Designing a minibinder against a Williamsia glutathione transferase

A phenylalanine stands out in one loop of this Williamsia glutathione transferase, an aromatic ring among acidic side chains, arginines and glycines. An 80-residue minibinder was modelled against that surface. None of these designs was made or assayed, so all structures and binding effects are predictions.

Target sequence: MNEKVFHIAFADDWEGAQRFGEYEVSTRGKTLDDVGYIHATTEDKICQTASTVYQDAGLPLVALVIDCQALRAAGGSIAWDDHEQQAAPHAQRPRIMGPLPVDSDVVEPHTLVETSPGEWILG

Starting binder: MEKKRENGDGYLELAPLDPILKRYRLLLSVRSKKAVDVEGVKPRRRKGYVPYSKVIEADSLEEAIRQANEFIEEILRKAA

Modelled complex:
Amino acid sequence: MNEKVFHIAFADDWEGAQRFGEYEVSTRGKTLDDVGYIHATTEDKICQTASTVYQDAGLPLVALVIDCQALRAAGGSIAWDDHEQQAAPHAQRPRIMGPLPVDSDVVEPHTLVETSPGEWILG
Amino acid sequence: MEKKRENGDGYLELAPLDPILKRYRLLLSVRSKKAVDVEGVKPRRRKGYVPYSKVIEADSLEEAIRQANEFIEEILRKAA
């Protein structure tokens, strides 16, 4: 079983990336060049991130499901930020150290829908 | 996505990076048989396309468009 990491994106930014050729948004309002990496998360933090970062944007969202082995095979890398290593290893946050390719073997988009305030499902 | 245009051989998009912030993302893929080296151009080359991207900070969409056009004109001049 390959490890997966997740990136929440505006659906339009991912759609534009299909035509542009790569995806360069780090998080809401910031690019890869601004931050130095693309923010990612683990599956259990998708809804929290959508609620805390994207709730008031009013735009459709997708969760980009990223296959870590496929990303590395395509020349990318993932770093893990352990801010609370003495507290909990599950607090680590993955960082994608370059642009995401528009290769369906590497990145699979899933619709992320808010069913009620603060409640999100992955389609 | 605002100001999206597609001409069959390339891609041009200028859109807010955030609906609240006054930051815009310009994306331009230019179909060309020759690659040109322009400041801010990523080193990656796709089949006959060179992807260019730029973040524009502007007080209005009109100003962002003006800045985007200046960037596009520079690319096209150097690609000539």
């Amino acid at each position: 079983m390959n490890e997966k990491v997740f990136h929440i994106a505006f659906a339009d930014d991912w759609e534009g990336a299909q035509r542009f050729g790569e995806y360069e948004v780090s998080t809401r309002g910031k690019t890869l060049d601004d931050v130095g990496y693309i923010h990612a998360t683990t599956e259990d933090k998708i809804c929290q991130t959508a609620s805390t970062v994207y709730q008031d944007a009013g735009l459709p969202l997708v969760a980009l499901v990223i296959d870590c082995q496929a990303l590395r095979a395509a020349g990318g890398s993932i770093a893990w930020d352990d801010h609370e290593q003495q507290a909990a290893p599950h607090a680590q946050r993955p960082r994608i150290m370059g642009p995401l390719p528009v290769d369906s073997d590497v990145v699979e988009p899933h619709t992320l829908v808010e069913t009620s305030p603060g409640e999100w499902i992955l389609g | 996505m605002e100001k999206k245009r597609e001409n069959g051989d390339g891609y041009l998009e200028l859109a807010p990076l955030d609906p609240i912030l006054k930051r815009y993302r310009l994306l331009l893929s230019v179909r060309s048989k020759k690659a040109v080296d322009v400041e801010g151009v990523k080193p990656r080359r796709r089949k006959g396309y060179v992807p260019y991207s730029k973040v524009i900070e502007a007080d209005s969409l009109e100003e962002a468009i003006r800045q985007a056009n200046e960037f596009i004109e520079e690319i096209l001049r150097k690609a000539a």

The starting binder laid a sheet across the site. Its Tyr11, Leu27 and Pro51 touched the target's Phe20, its Leu17 lay against Val25 and Gly29, and its Arg25 and Arg44 paired with Asp13 and Glu22. All mutations below were in the binder, each set made on the best design so far, called the working design.

1. Arg46Thr/Ser53Tyr decreased predicted affinity. Binder Ser53, on the fifth strand, had hydrogen-bonded to target Glu24, while Arg46 had no stable partner. The variant could not be placed reliably. Tyrosine may have been too bulky for the serine's spot, though both changes came together. The starting binder remained the working design.

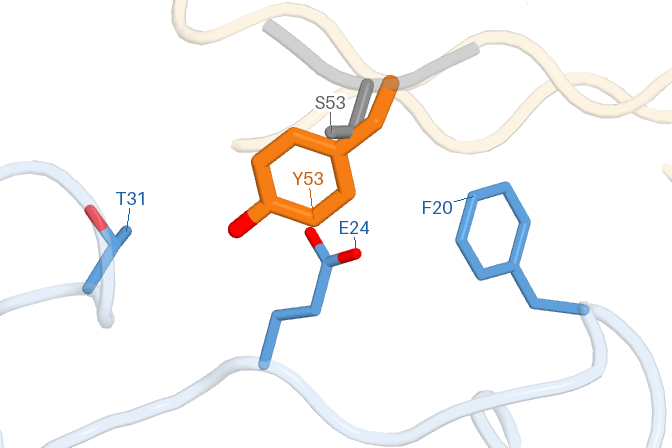
Ser53Tyr near target Phe20, Glu24 and Thr31, with the old side chain gray, the new one orange and target residues blue. These views use one predicted model apiece and draw its polar contacts as dashes; the text counts only contacts that most of the models share.

2. Leu27Arg/Pro51Met produced a large increase in predicted affinity. On the third strand, binder Leu27 had met only target Phe20. Arginine kept that contact, reached Ala17, hydrogen-bonded to the Asp13 backbone and formed a salt bridge with Glu24. Its long stem and charged tip plausibly suited a ring flanked by acids. Binder Met51 touched target Glu22 as well as Phe20. The credit could not be divided, and both mutations were carried forward.

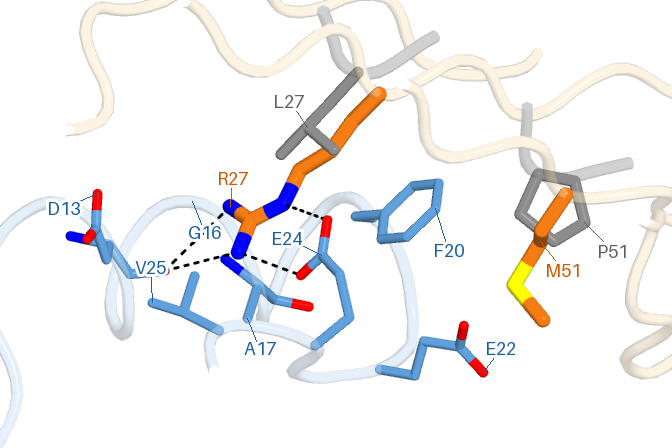
Leu27Arg/Pro51Met with target Asp13, Ala17, Phe20, Glu22 and Glu24.

3. With Glu13Met/Arg25Lys, predicted affinity decreased. Binder Met13 rested on target Gly16, which the glutamate had only grazed, and Lys25 paired with target Glu24 instead of Asp13. Elsewhere, binder Tyr11 left target Phe20 and binder Arg23 lost its salt bridge to Asp34, perhaps outweighing the gains. The variant was dropped.

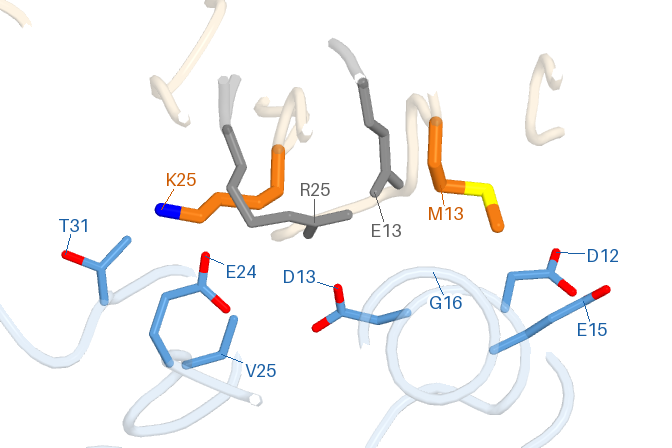
Glu13Met/Arg25Lys beside target Asp13, Gly16 and Glu24.

4. Pro19Met/Arg27Leu/Ser29Gln/Val55Asn decreased predicted affinity sharply and was discarded. Binder Pro19, in a loop, had sat against target Ala57 and Leu59, but methionine found no lasting contact. Leu27 retained only the target's Phe20. New hydrogen bonds, from binder Gln29 to the Phe20 backbone and from Asn55 to target Thr31 and Asp34, apparently did not compensate.

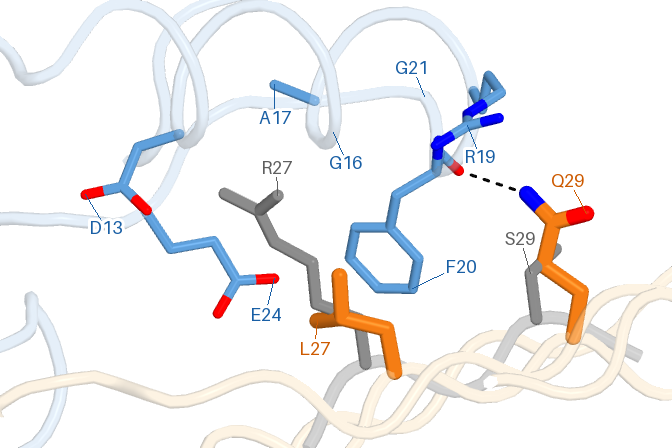
Arg27Leu and Ser29Gln around target Asp13, Phe20 and Glu24.

5. Tyr11Asn/Arg23Gln/Arg25Lys/Arg27Tyr also brought a large decrease in predicted affinity. No dependable complex emerged. The variant removed binder Tyr11's ring from target Arg19 and Phe20, along with the charges that binder Arg23 and Arg27 had offered to Asp34 and Glu24. Losing positive charge over an acidic surface was a likely cost, and the working design stood.

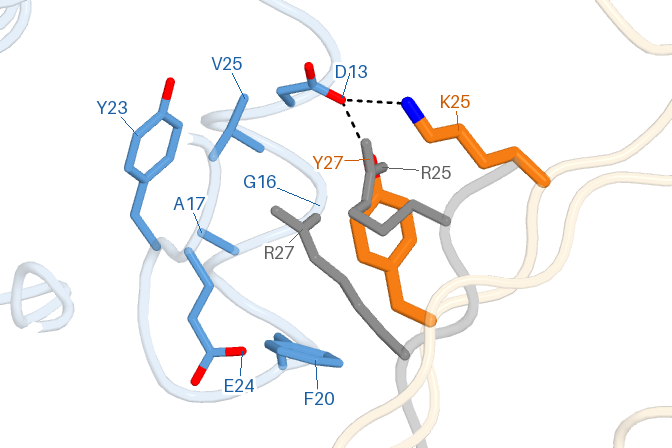
Arg27Tyr and Arg25Lys near target Asp13, Phe20 and Glu24.

6. For Ile20Thr/Met51Ile, predicted affinity fell steeply. Binder Thr20, in the loop, gained a hydrogen bond to target Arg28, and Ile51 still touched Phe20 and Glu22. However, the binder shifted: its Leu17 left target Val25, its Pro19 left Ala57, and its Arg23 lost the Gly29 backbone. That movement may have mattered more than the local contacts. Neither mutation was kept.

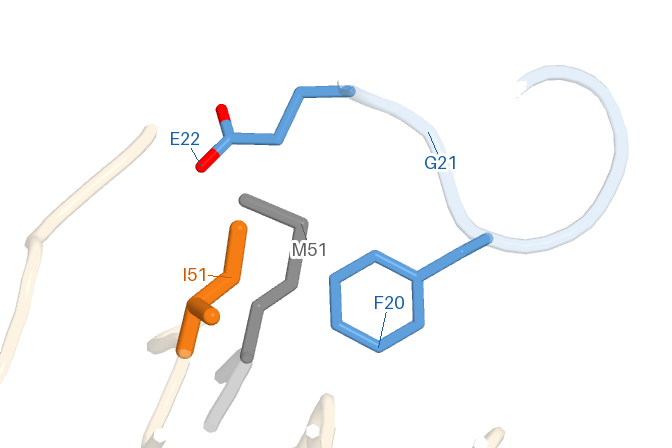
Met51Ile beside target Phe20, Gly21 and Glu22.

7. Arg27Leu/Met51Tyr led to a large decrease in predicted affinity. Both new side chains touched target Phe20, and Tyr51 hydrogen-bonded to the target's Arg19 backbone, but leucine could not replace arginine's bonds to Asp13 and Glu24. The binder moved, also losing the hydrogen bond from its Ser53 to Glu24. Covering the ring seemed insufficient by itself, and the variant was set aside.

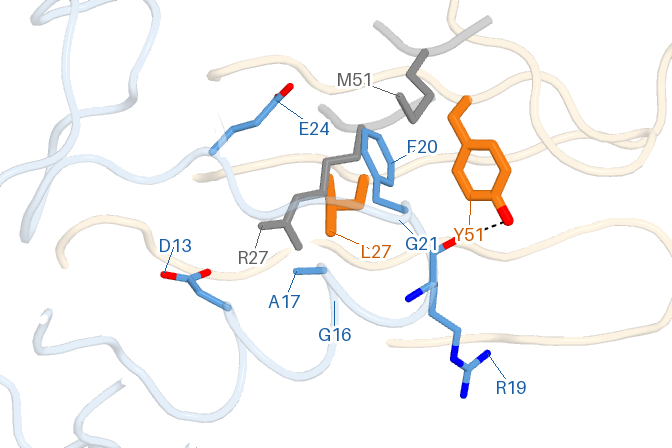
Arg27Leu/Met51Tyr with target Asp13, Arg19, Phe20 and Glu24.

8. Glu13Asp/Leu17Lys lowered predicted affinity greatly and was not retained. Binder Leu17, on the second strand, had nestled against target Val25, Gly29 and Thr31, whereas Glu13 scarcely reached the target. A charge may fit poorly in the leucine's largely nonpolar spot, but there was no trustworthy placement to confirm it.

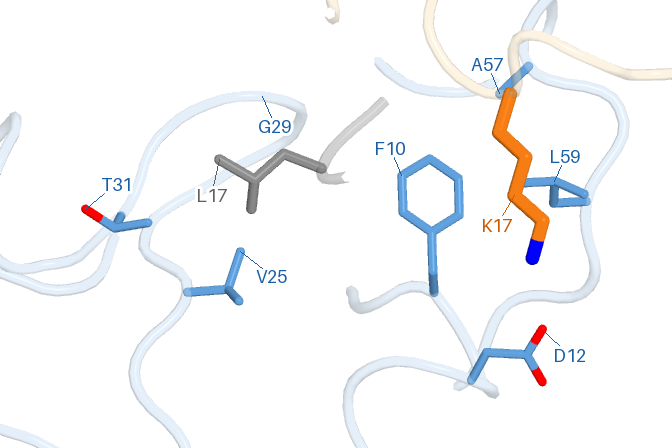
Leu17Lys, overlaid on the earlier design's pose, near target Val25, Gly29 and Thr31.

9. Glu6Asp/Arg25Lys increased predicted affinity. Binder Asp6 only brushed target Arg19, as the glutamate had. Lys25 preserved the salt bridge to target Asp13 and lay against Glu24 and Val25, while binder Arg27 gained its own salt bridge to Asp13. Since Lys25 had also appeared in losing variants, its effect probably depended on its neighbours. This became the working design.

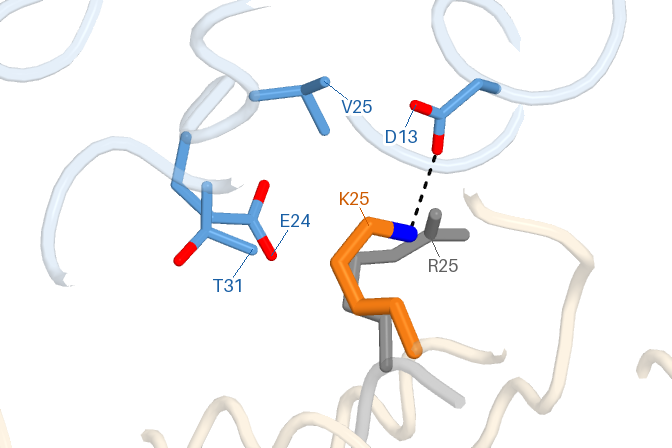
Arg25Lys among target Asp13, Glu24 and Val25.

10. After Tyr11Phe/Glu13Asp, predicted affinity decreased markedly. Binder Tyr11 had lain across target Gly16, Arg19 and Phe20, and Glu13 sat near the like charge of target Asp13. The variant had no convincing binding position. The tyrosine hydroxyl may have mattered, but the earlier contacts did not explain so large a loss. Both changes were dropped.

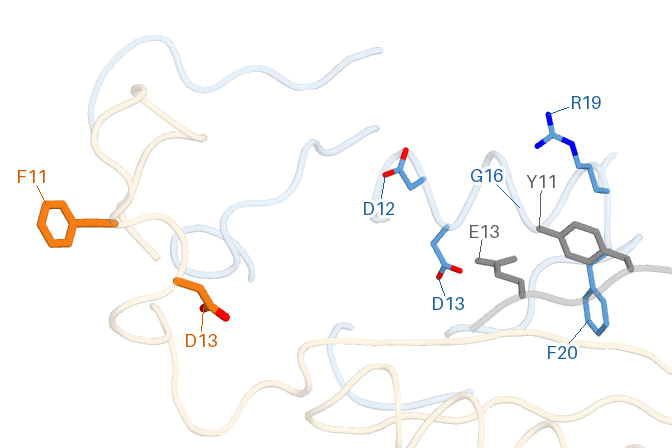
Tyr11Phe/Glu13Asp, overlaid on the earlier design's pose, with target Asp13, Gly16, Arg19 and Phe20.

11. Lys3Leu/Lys25Arg/Arg27Leu/Met51Tyr caused another large decrease in predicted affinity. Binder position 3 lost its hydrogen bond to the target's Asp12 backbone, although Arg25 still paired with Asp13. Leu27 gave up the salt bridges to target Asp13 and Glu24, and Tyr51 met Phe20 without reaching Gly21 or Glu22. The result echoed variant 7, and the working design was unchanged.

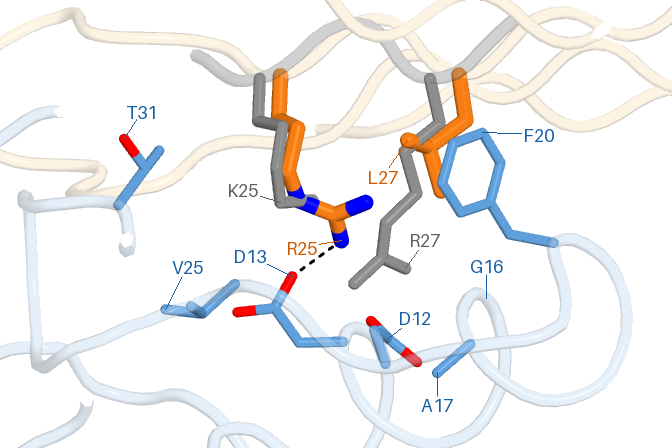
Arg27Leu and Lys25Arg near target Asp13, Phe20 and Val25.

12. Glu13Asp/Leu17Ile decreased predicted affinity substantially. Binder Leu17 had combined side-chain contact with target Val25, Gly29 and Thr31 with a backbone hydrogen bond to Gly29. Both substitutions were conservative, yet the complex could not be modelled with confidence. The contacts offered no clear reason, and the variant was dropped.

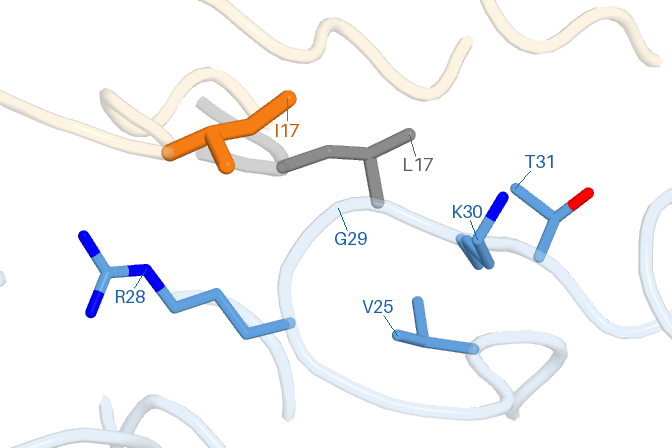
Leu17Ile, overlaid on the earlier design's pose, beside target Val25, Gly29 and Thr31.

13. Glu13Asp/Leu17Ile/Ser29Gly/Arg46His increased predicted affinity, and all four mutations were carried forward. Binder Ile17 kept the backbone bond to target Gly29 and touched Asp13 and Val25. The binder's shorter Asp13 no longer crowded the target's Asp13, its Ala15 settled against target Asp12 and Asp13, and its Asp6 paired with Arg19. Binder Gly29 gave up contact with target Phe20, while His46 stayed against Gly21 without arginine's hydrogen bond. Only these last two mutations separated this variant from variant 12, so one or both reversed the outcome, possibly by letting the sheet seat differently.

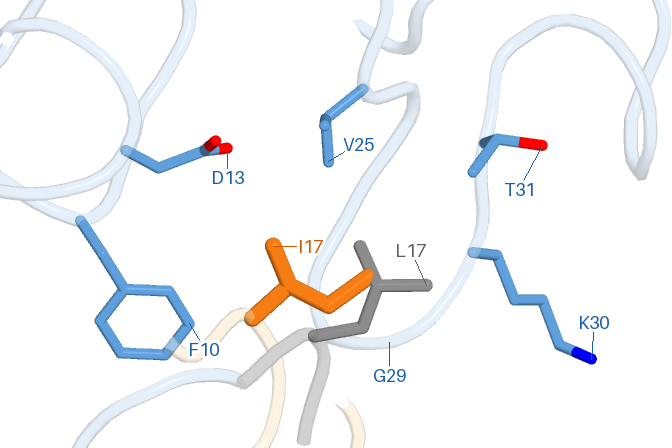
Leu17Ile with target Asp13, Val25 and Gly29.

14. With Arg44Leu/Met51Val, predicted affinity dropped a long way. Binder Arg44, on the fourth strand, had lain against target Phe20, hydrogen-bonded to its backbone and paired with Glu22. Leucine could make neither polar interaction, and valine had less reach toward the ring than Met51. These were plausible costs, though no reliable complex was obtained. The variant was discarded.

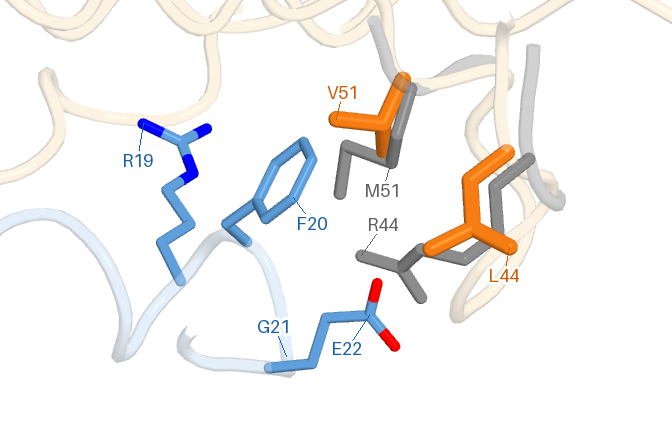
Arg44Leu/Met51Val, overlaid on the earlier design's pose, near target Phe20 and Glu22.

15. Leu28Met/Arg44Pro likewise gave a large decrease in predicted affinity and was not kept. The binder's placement was uncertain. Its Leu28 had hardly touched target Phe20, making Arg44 the likelier loss: proline removed the partner for target Glu22 and, lacking a backbone NH, could also have disturbed the strand.

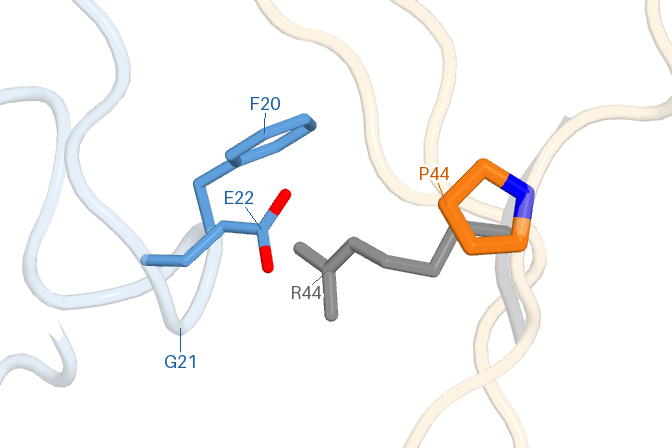
Arg44Pro, overlaid on the earlier design's pose, beside target Phe20, Gly21 and Glu22.

16. Pro16Ser/Pro19Gly decreased predicted affinity heavily. Both binder prolines had rested on target Leu59, with Pro19 also against Ala57. Serine and glycine offered less nonpolar surface and more backbone freedom, which may explain why no well-defined complex formed. The prolines stayed.

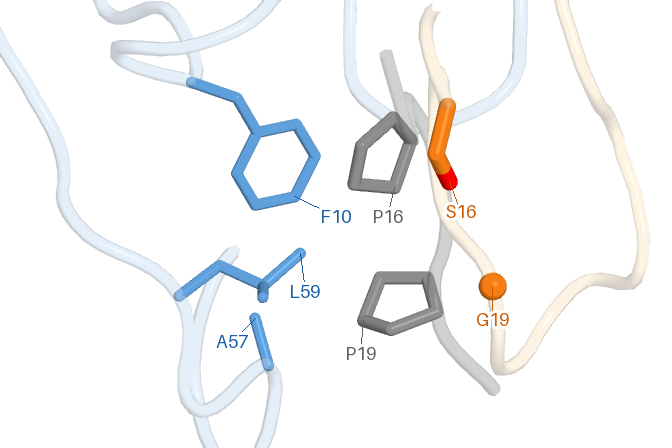
Pro16Ser/Pro19Gly near target Phe10, Ala57 and Leu59.

17. For Ile20Leu/Tyr52Lys, the decrease in predicted affinity was large. Binder Ile20 had leaned on target Asp56, whereas leucine only skimmed Arg28, and binder Ile17 lost contact with target Asp13. Position 52 was marginal to the interface with either side chain. These modest changes did not fully explain the result, and neither mutation was adopted.

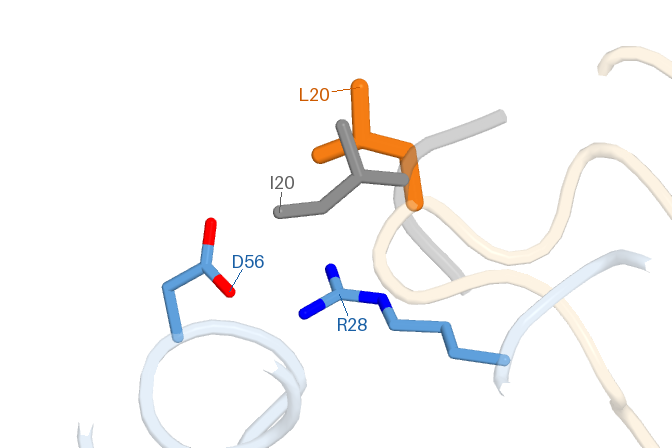
Ile20Leu with target Arg28 and Asp56.

18. Ile20Gln/Arg27Glu decreased predicted affinity severely. The variant replaced the binder isoleucine next to target Asp56 and put a negative charge where Arg27 had bridged target Asp13 and Glu24. Repulsion was a likely cause, although no credible placement was available to inspect. The working design stood.

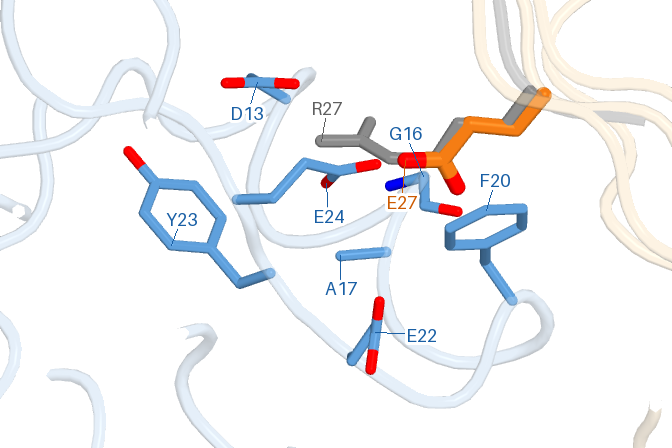
Arg27Glu, overlaid on the earlier design's pose, among target Asp13, Phe20 and Glu24.

The best design overall was variant 13, with a confidently modelled interface and a large increase in predicted affinity over the start. It carried Glu6Asp/Glu13Asp/Leu17Ile/Arg25Lys/Leu27Arg/Ser29Gly/Arg46His/Pro51Met.

Final binder: MEKKRDNGDGYLDLAPIDPILKRYKLRLGVRSKKAVDVEGVKPRRHKGYVMYSKVIEADSLEEAIRQANEFIEEILRKAA

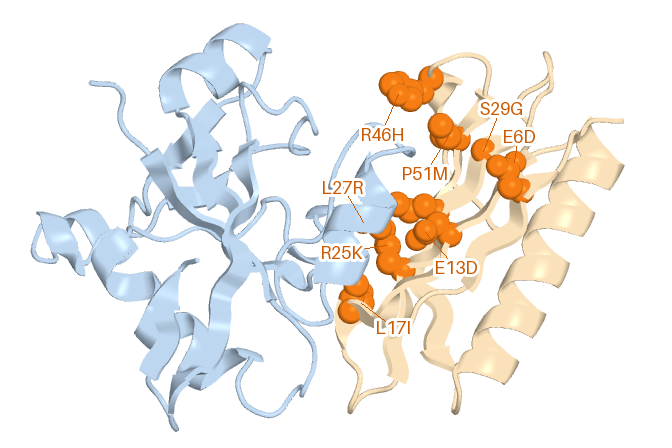
The final complex, with the target pale blue, the binder pale orange and side chains that differ from the start as orange spheres.

The predictions favored surrounding target Phe20 with long side chains that also satisfied the nearby acids. Binder Arg27 touched the ring while bridging Asp13 and Glu24, Arg44 did similar work with Glu22, and flexible Met51 added nonpolar cover. Binder Lys25 and a small polar Ser53 further engaged target Glu24, while Tyr11 and Asp6 met target Arg19.

Away from the ring, the models favored leucine or isoleucine at binder position 17, against target Val25 and Gly29. They also favored binder Pro16 and Pro19 over the Ala57 and Leu59 patch, and binder Ile20 beside target Asp56.

The changes to avoid, by these predictions, were removing or reversing the charge at binder positions 27 and 44, putting lysine at 17, using branched or aromatic residues at 51, and replacing Tyr11, Ile20 or the prolines. Because every variant combined mutations, these preferences were inferences, and a pair that lost alone could still gain alongside other changes.